# Nanobody edits against clathrin coat assembly protein ap19 from Vairimorpha

The most distinctive feature of this site is a glutamate on a target helix, a negative charge with greasy leucines for neighbors. A binder here has to satisfy the charge and cover the grease at once. The target is clathrin coat assembly protein ap19 from Vairimorpha, a small subunit of the adaptor machinery that helps build clathrin-coated vesicles. Every structure and every change in binding described here was computed by a model; none was measured in a laboratory.

Target sequence: MINKLLVFTENKETRIVRTYADTYTDDEIKEIILLEKDSNIIGDIIFKKFDDIYFCLVVKNENELYALGLINTLVETLNYKFPNLTDINFVYQFKEIYDIIDSMFVGGYVIQ

Starting nanobody sequence: EVQLQESGGGLVQAGGSLRLSCAASGRTSSIRSMGWFRQAPGKEREFVAEINWRDGSTYYADSVKGRFTISRDNAKNTVYLQMNSLKPEDTAVYYCAALAESKGRTLYWGQGTQVTVSS

Residues are counted straight along each chain. The glutamate is the target's E64. L65, Y66, L68, G69, N72 and E76 follow it on helices, and loops carrying N40, I41, G43, D44 and N61 to N63 lie close by. In the starting binder, R32, L99 and R105 gather around E64; F37, F47, E50 and A97 cover L65; and framework residues K43, E44 and R45 reach N72 and E76. Each design below is compared with the parent, meaning the best design so far.

Design 1 is S33->Y. In the parent, the binder's S33 sits in CDR1 and only grazes the target's L65. Against the target, S33->Y makes for a far worse binder, by the model's prediction, so the parent stays. The model cannot settle on a placement for Y33. A likely reason is size: a bulky aromatic ring replaces a very small side chain beside the helix.

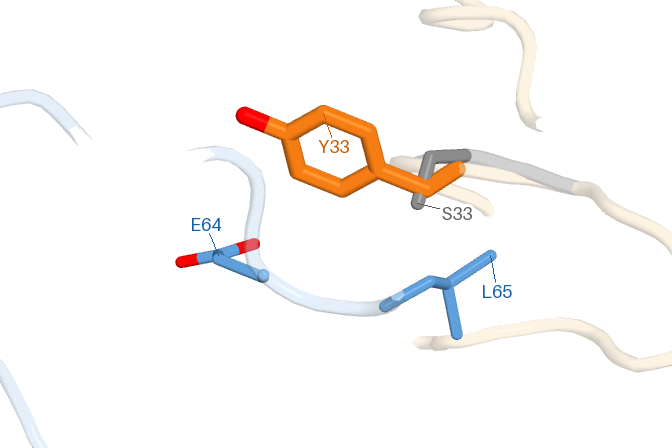
S33->Y, with the old side chain in gray, the new one in orange and target residues E64 and L65 in blue, laid onto the parent's pose. In every panel, a dashed line is a polar contact in that particular model; only those that persist from model to model count as bonds in the text.

Design 2 is S33->W + L99->K + R105->T. S33 grazes L65; L99, in CDR3, packs against I41 and E64; R105, also in CDR3, covers the same two residues, pairs its charge with E64 and hydrogen-bonds to the backbone of G43. Provided these three edits are present, the binder's hold on the target is predicted to loosen badly, and the parent stays. No reliable contacts emerge for the new residues. Losing the arginine's charge may hurt, but the three edits cannot be separated.

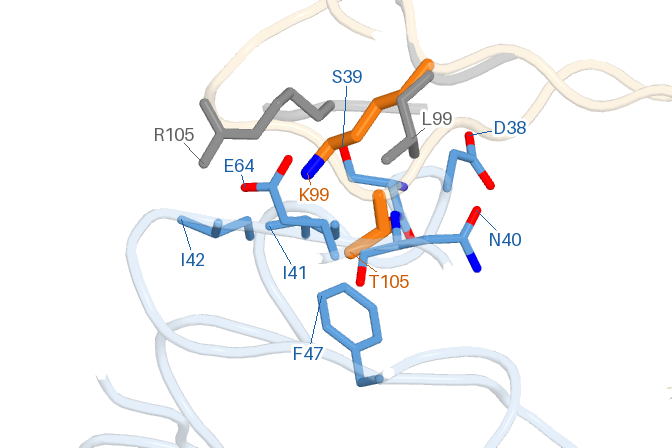
R105->T and L99->K laid onto the parent's pose, near target residues I41 and E64.

Design 3 is E50->Y. The binder's E50, in CDR2, rests on the target's N63 and L65. Model output for E50->Y: severely impaired binding to the target. The parent is kept. The model gives Y50 no dependable position. Tyrosine is larger and lacks glutamate's negative charge, and either difference could be at fault.

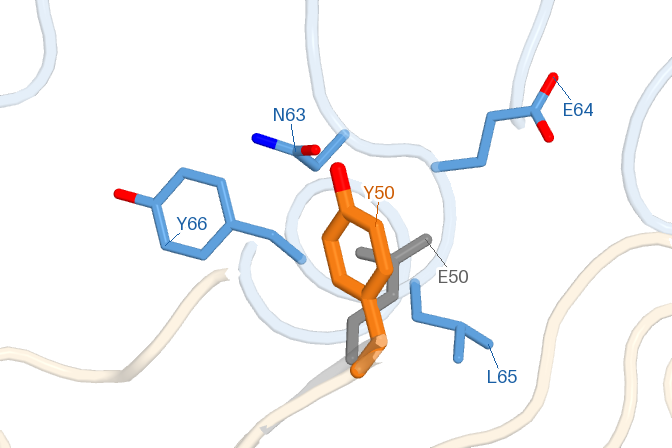
E50->Y laid onto the parent's pose, near target residues N63, E64, L65 and Y66.

Design 4 is T106->F. The binder's T106, in CDR3, has no lasting contact with the target. Judged against the parent, the T106->F variant's predicted hold on the target is much looser, and the edit is dropped. F106 has no trustworthy placement either. Since the old residue touched nothing steadily, the contacts do not explain so large a drop.

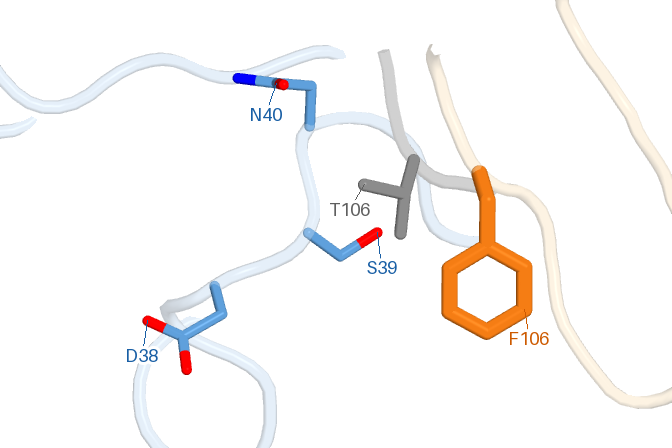
T106->F, with target residues D38, S39 and N40.

Design 5 is R105->P. The parent's R105 packs against I41 and E64, forms a salt bridge with E64 and hydrogen-bonds to the backbone of G43. Introduce R105->P and what you get is a steep predicted decline in binding, so the parent remains. The model no longer commits to a pose. Proline removes the positive charge and also stiffens the chain, which may keep the loop from settling against the target.

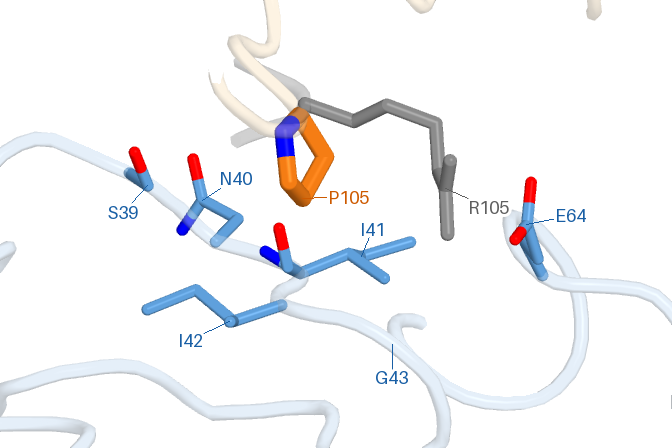
R105->P laid onto the parent's pose, near target residues I41, G43 and E64.

Design 6 is G35->A + L99->D + L107->Y. G35, in CDR1, brushes L65; L99 covers I41 and E64; L107, in CDR3, lightly meets N40, L65 and L68. Against the target, this trio makes for a far worse binder, again as a prediction, and the parent is unchanged. None of the new residues can be placed with confidence. D99 would bring a negative charge toward negative E64, a plausible problem, though the other two edits may share the blame.

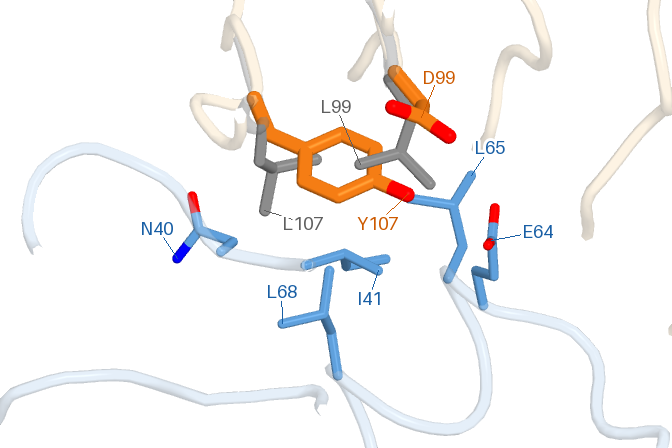
L107->Y and L99->D laid onto the parent's pose, near target residues I41, E64, L65 and L68.

Design 7 is L107->N. This is the same L107, loosely set against N40, L65 and L68. Provided L107->N is present, the binder's hold on the target is expected to loosen greatly, and the edit is not kept. The model offers no firm position for N107. The likely reason is polarity: asparagine is a poor match for the leucines of the helix.

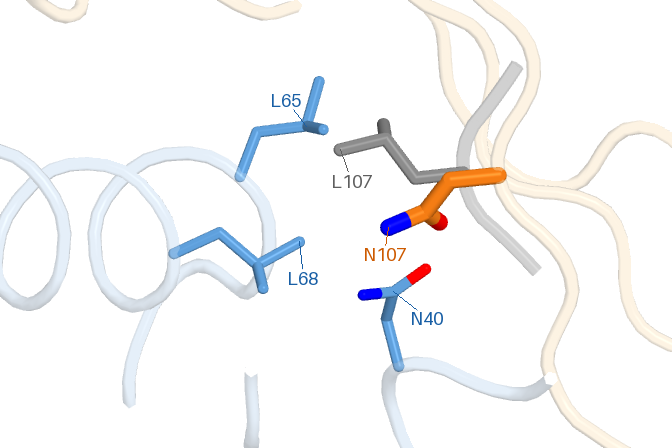
L107->N laid onto the parent's pose, near target residues N40, L65 and L68.

Design 8 is R32->E + R105->F + T106->V. R32, in CDR1, packs on E64 and pairs with its charge; R105 does the same from CDR3 while also holding I41 and G43; T106 has no steady partner. Model output for the trio: drastically impaired binding to the target. The parent stays. The new side chains have no settled contacts. Two positive charges near E64 are gone and one is now negative, so repulsion is a reasonable suspect, but the trio does not isolate it.

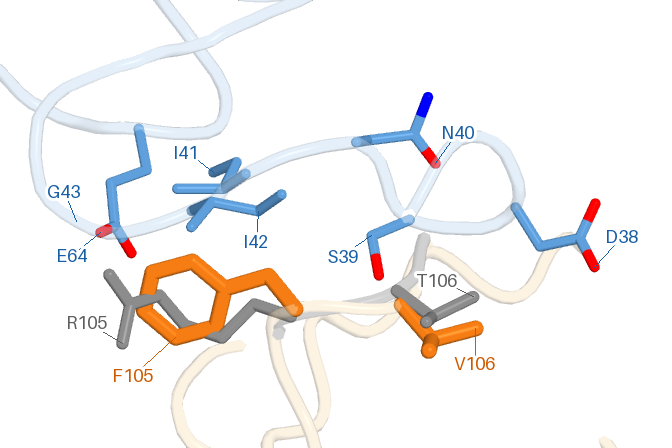
R105->F and T106->V laid onto the parent's pose, near target residues I41, G43 and E64.

Design 9 is A97->I + R105->L + L107->A. A97, in CDR3, rests on L65; R105 holds I41, G43 and E64; L107 lies lightly over N40, L65 and L68. Judged against the parent, this variant's predicted hold on the target is neither firmer nor looser, so the parent is retained. I97 still covers L65, L105 packs on I41 and shares backbone hydrogen bonds with N40 and I41, and A107's backbone bonds to N40. The salt bridge from R32 to E64 disappears, but E50 gains a hydrogen bond to N63. Greasy and backbone contacts may be making up for the lost charge pairs.

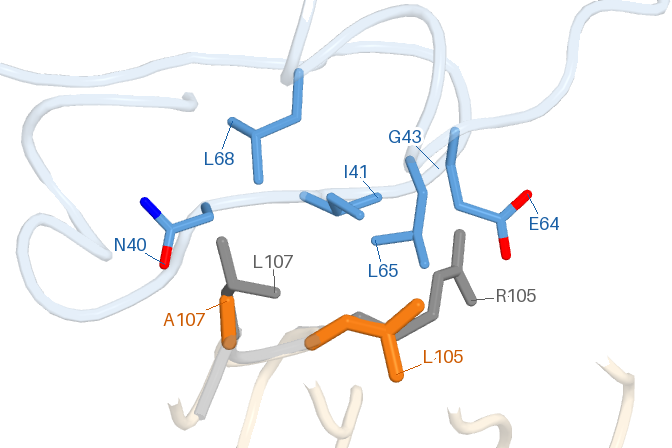
R105->L and L107->A, with target residues N40, I41, E64, L65 and L68.

Design 10 is Y59->R. The binder's Y59, in CDR2, packs on N63 and Y66. Introduce Y59->R and what you get is no real shift in predicted binding; the parent stays. R59 forms a salt bridge with E62, hydrogen-bonds to Y66 and still packs on Y66, but it leaves N63. The new charge pair may simply offset what the tyrosine supplied.

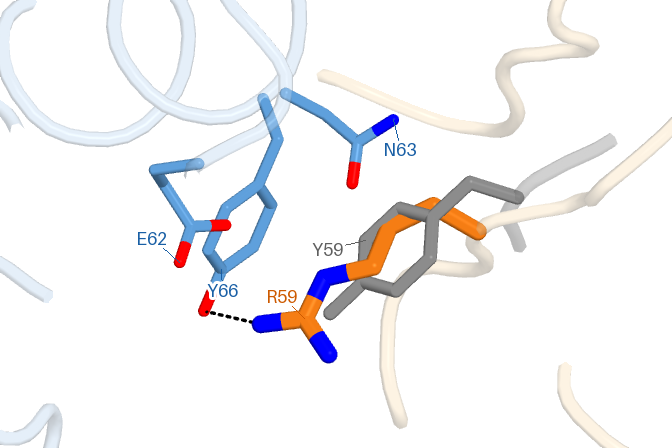
Y59->R, with target residues E62, N63 and Y66.

Design 11 is E50->V + A97->Y + L107->P. E50 rests on N63 and L65, A97 on L65, and L107 lightly on N40, L65 and L68. Against the target, the trio makes for a far worse binder in the model's estimate, and the parent is kept. The new residues have no credible placement. V50 gives up a charge and Y97 adds much bulk over L65; either might matter, and the trio cannot say which.

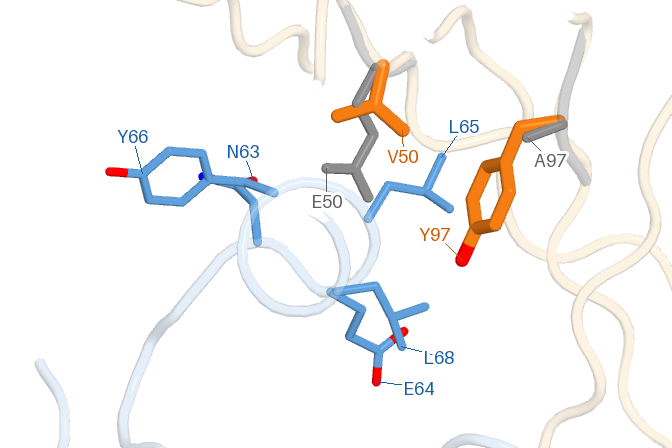
E50->V and A97->Y laid onto the parent's pose, near target residues N63, E64, L65 and Y66.

Design 12 is R32->K + A97->V + T106->R. R32 packs on and pairs with E64, A97 covers L65, and T106 has no steady contact. Provided these edits are present, the binder's hold on the target is predicted to tighten, and all three carry forward in a new parent. K32 keeps the salt bridge with E64, V97 still covers L65, and R106 finds no lasting partner. Elsewhere, F37 spreads onto L68 and G69, and L107 reaches I41. More greasy contact may help, but no single edit earns the credit.

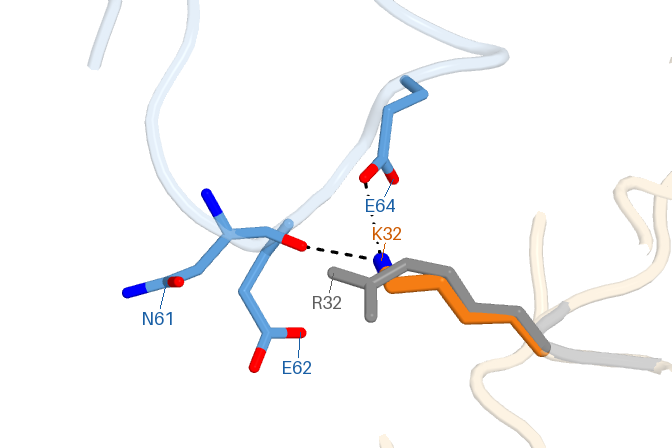
R32->K, with the old binder laid onto the new pose, near target residues N61, E62 and E64.

Design 13 is Y59->I, made on that new parent. Y59 packs on N63 and Y66. Model output for Y59->I: improved binding to the target. I59 joins K32, V97 and R106 in the parent. It keeps its contact with Y66 and gives up N63. A compact, greasy side chain may suit the ring of Y66 better, although the contact list itself gets shorter.

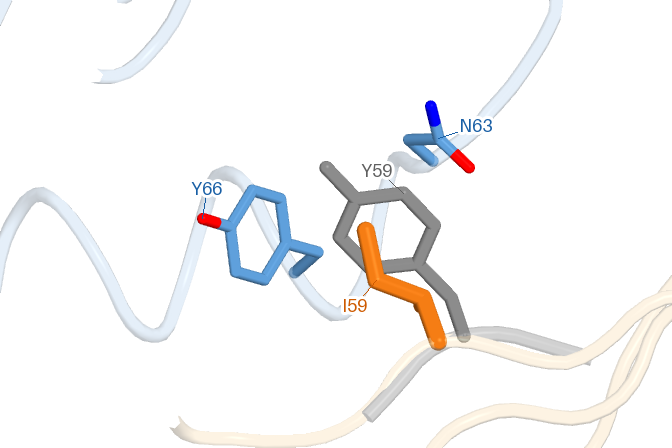
Y59->I, with target residues N63 and Y66.

Design 14 is S102->G. The binder's S102, in CDR3, touches nothing steadily. Judged against the parent, the S102->G variant's predicted hold on the target is about as firm as before, so the edit is left out. G102 makes no lasting contact, but its neighbors rearrange: K32 bonds to N61, L99 reaches L65 and R106 reaches I41, while R105 loses G43 and its salt bridge with E64, and L107 leaves I41. These gains and losses may cancel.

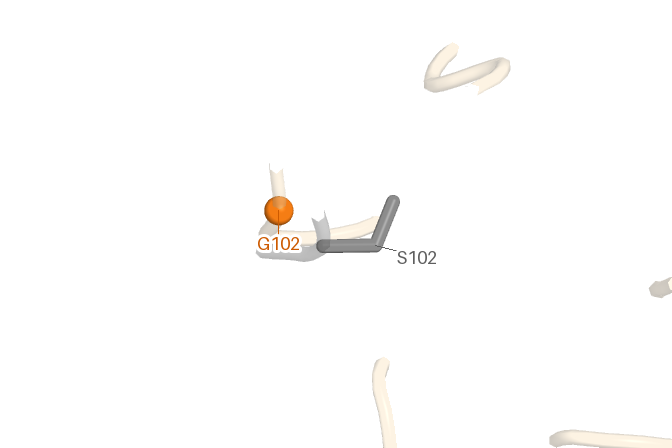
S102->G, with no target residue close enough to be drawn.

Design 15 is G104->R. G104, in CDR3, brushes I41, I42 and G43. Introduce G104->R and what you get is essentially no predicted shift in binding; the parent stays. R104 has no steady contact. K32 bonds to N61, L99 adds L65 and L107 trades I41 for L68, but R105 again loses G43 and its salt bridge with E64. The added positive charge finds no partner, which may be why it brings no benefit.

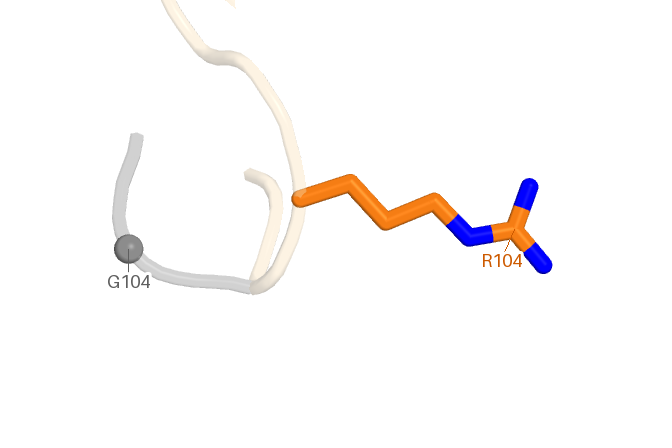
G104->R, with the old binder laid onto the new pose and no target residue close enough to be drawn.

Design 16 is S33->M + E50->D + R105->L. S33 grazes L65; E50 packs on N63 and L65 and hydrogen-bonds to the backbone of Y66, despite the like charge of E64 nearby; R105 packs on I41 and G43, pairs with D44 and E64, and bonds to N61. Against the target, the trio makes for a binder predicted to be about equal, and the parent is kept. M33 packs on N63 and L65, D50 bonds to N63 and still covers L65, and L105 holds only I41. The methionine's greasy contact may compensate for the arginine's lost charge pairs.

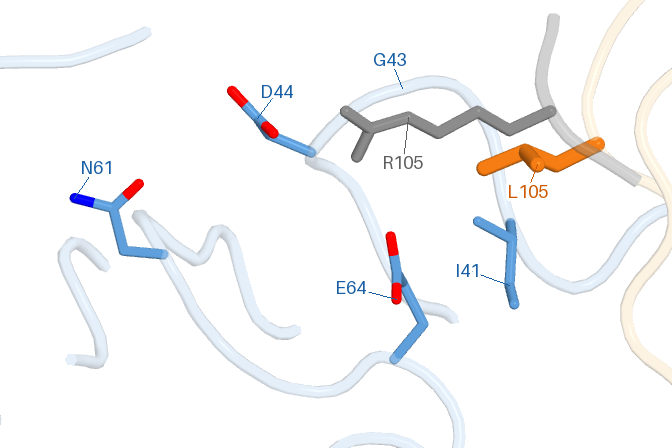
R105->L, with target residues I41, G43, D44, N61 and E64.

Design 17 is A100->I. The binder's A100, in CDR3, has no steady contact with the target. Provided A100->I is present, the binder's hold on the target is predicted to tighten, and I100 enters the parent. Yet I100 makes no steady contact either, so the interface does not explain the gain.

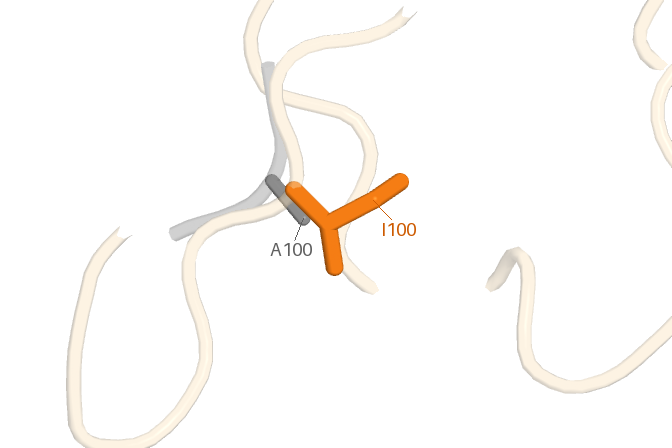
A100->I, with no target residue close enough to be drawn.

Design 18 is D55->S. The binder's D55, in CDR2, has no steady target contact. Model output for D55->S: binding to the target more or less unaltered. The parent stands. S55 touches nothing lasting, and removing a charge that had no partner would be expected to cost little.

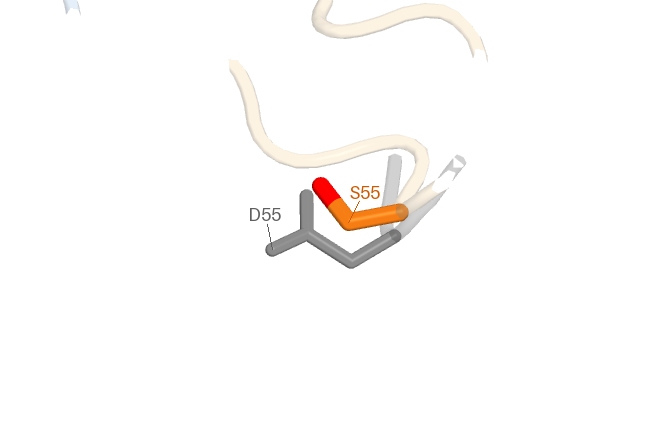
D55->S, with no target residue close enough to be drawn.

The best design overall is therefore the parent left by design 17. It carries R32->K, Y59->I, A97->V, A100->I and T106->R, and its predicted binding is far better than the start's.

Final nanobody sequence: EVQLQESGGGLVQAGGSLRLSCAASGRTSSIKSMGWFRQAPGKEREFVAEINWRDGSTIYADSVKGRFTISRDNAKNTVYLQMNSLKPEDTAVYYCVALIESKGRRLYWGQGTQVTVSS

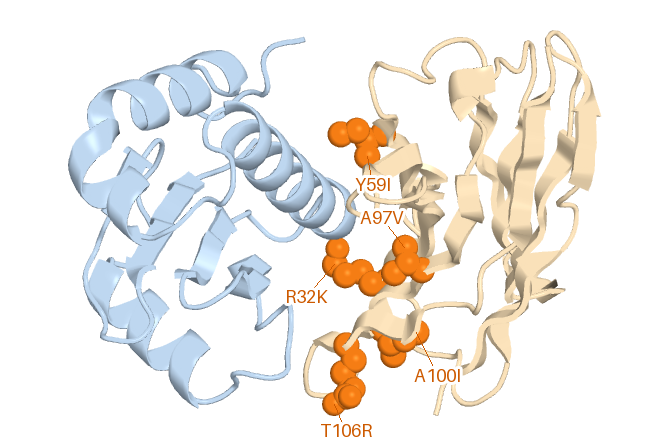
The whole final complex, with the target in pale blue, the binder in pale orange and the side chains that differ from the start as orange spheres.

What does this target want from a binder? Around E64, the predictions favor positive charge. K32 pairs with it in the final model, as R32 did at the start, and R105 also reaches D44 and N61. That second charge is not indispensable, since leucine at 105 held level in two different trios. Proline there, tested alone, was heavily penalized.

Over L65 and its neighbors, the predictions favor modest greasy side chains. Valine at 97 belongs to an improved trio and isoleucine to a level one, while tyrosine appeared only in a failed one. Leucine at 107 is best kept: asparagine alone did badly, although alanine held within a trio. Leucine at 99 covers I41, and both charged replacements sat in failed trios, so the case against them is suggestive only. At 59, isoleucine against Y66 is favored over tyrosine.

Position 50 seems to want a small acidic residue. Tyrosine alone failed badly, and aspartate held within a trio. At 33, aromatic rings are best avoided; tyrosine failed alone, whereas methionine was tolerated in company. At 106, phenylalanine alone is a poor choice, while arginine came in with an improved trio.

Two cautions remain. A100->I improved the prediction without touching the target, so contacts are not the whole story. And framework residues F37, E44, R45 and F47, which hold much of the helix, were never varied; keeping them is prudent, not proven.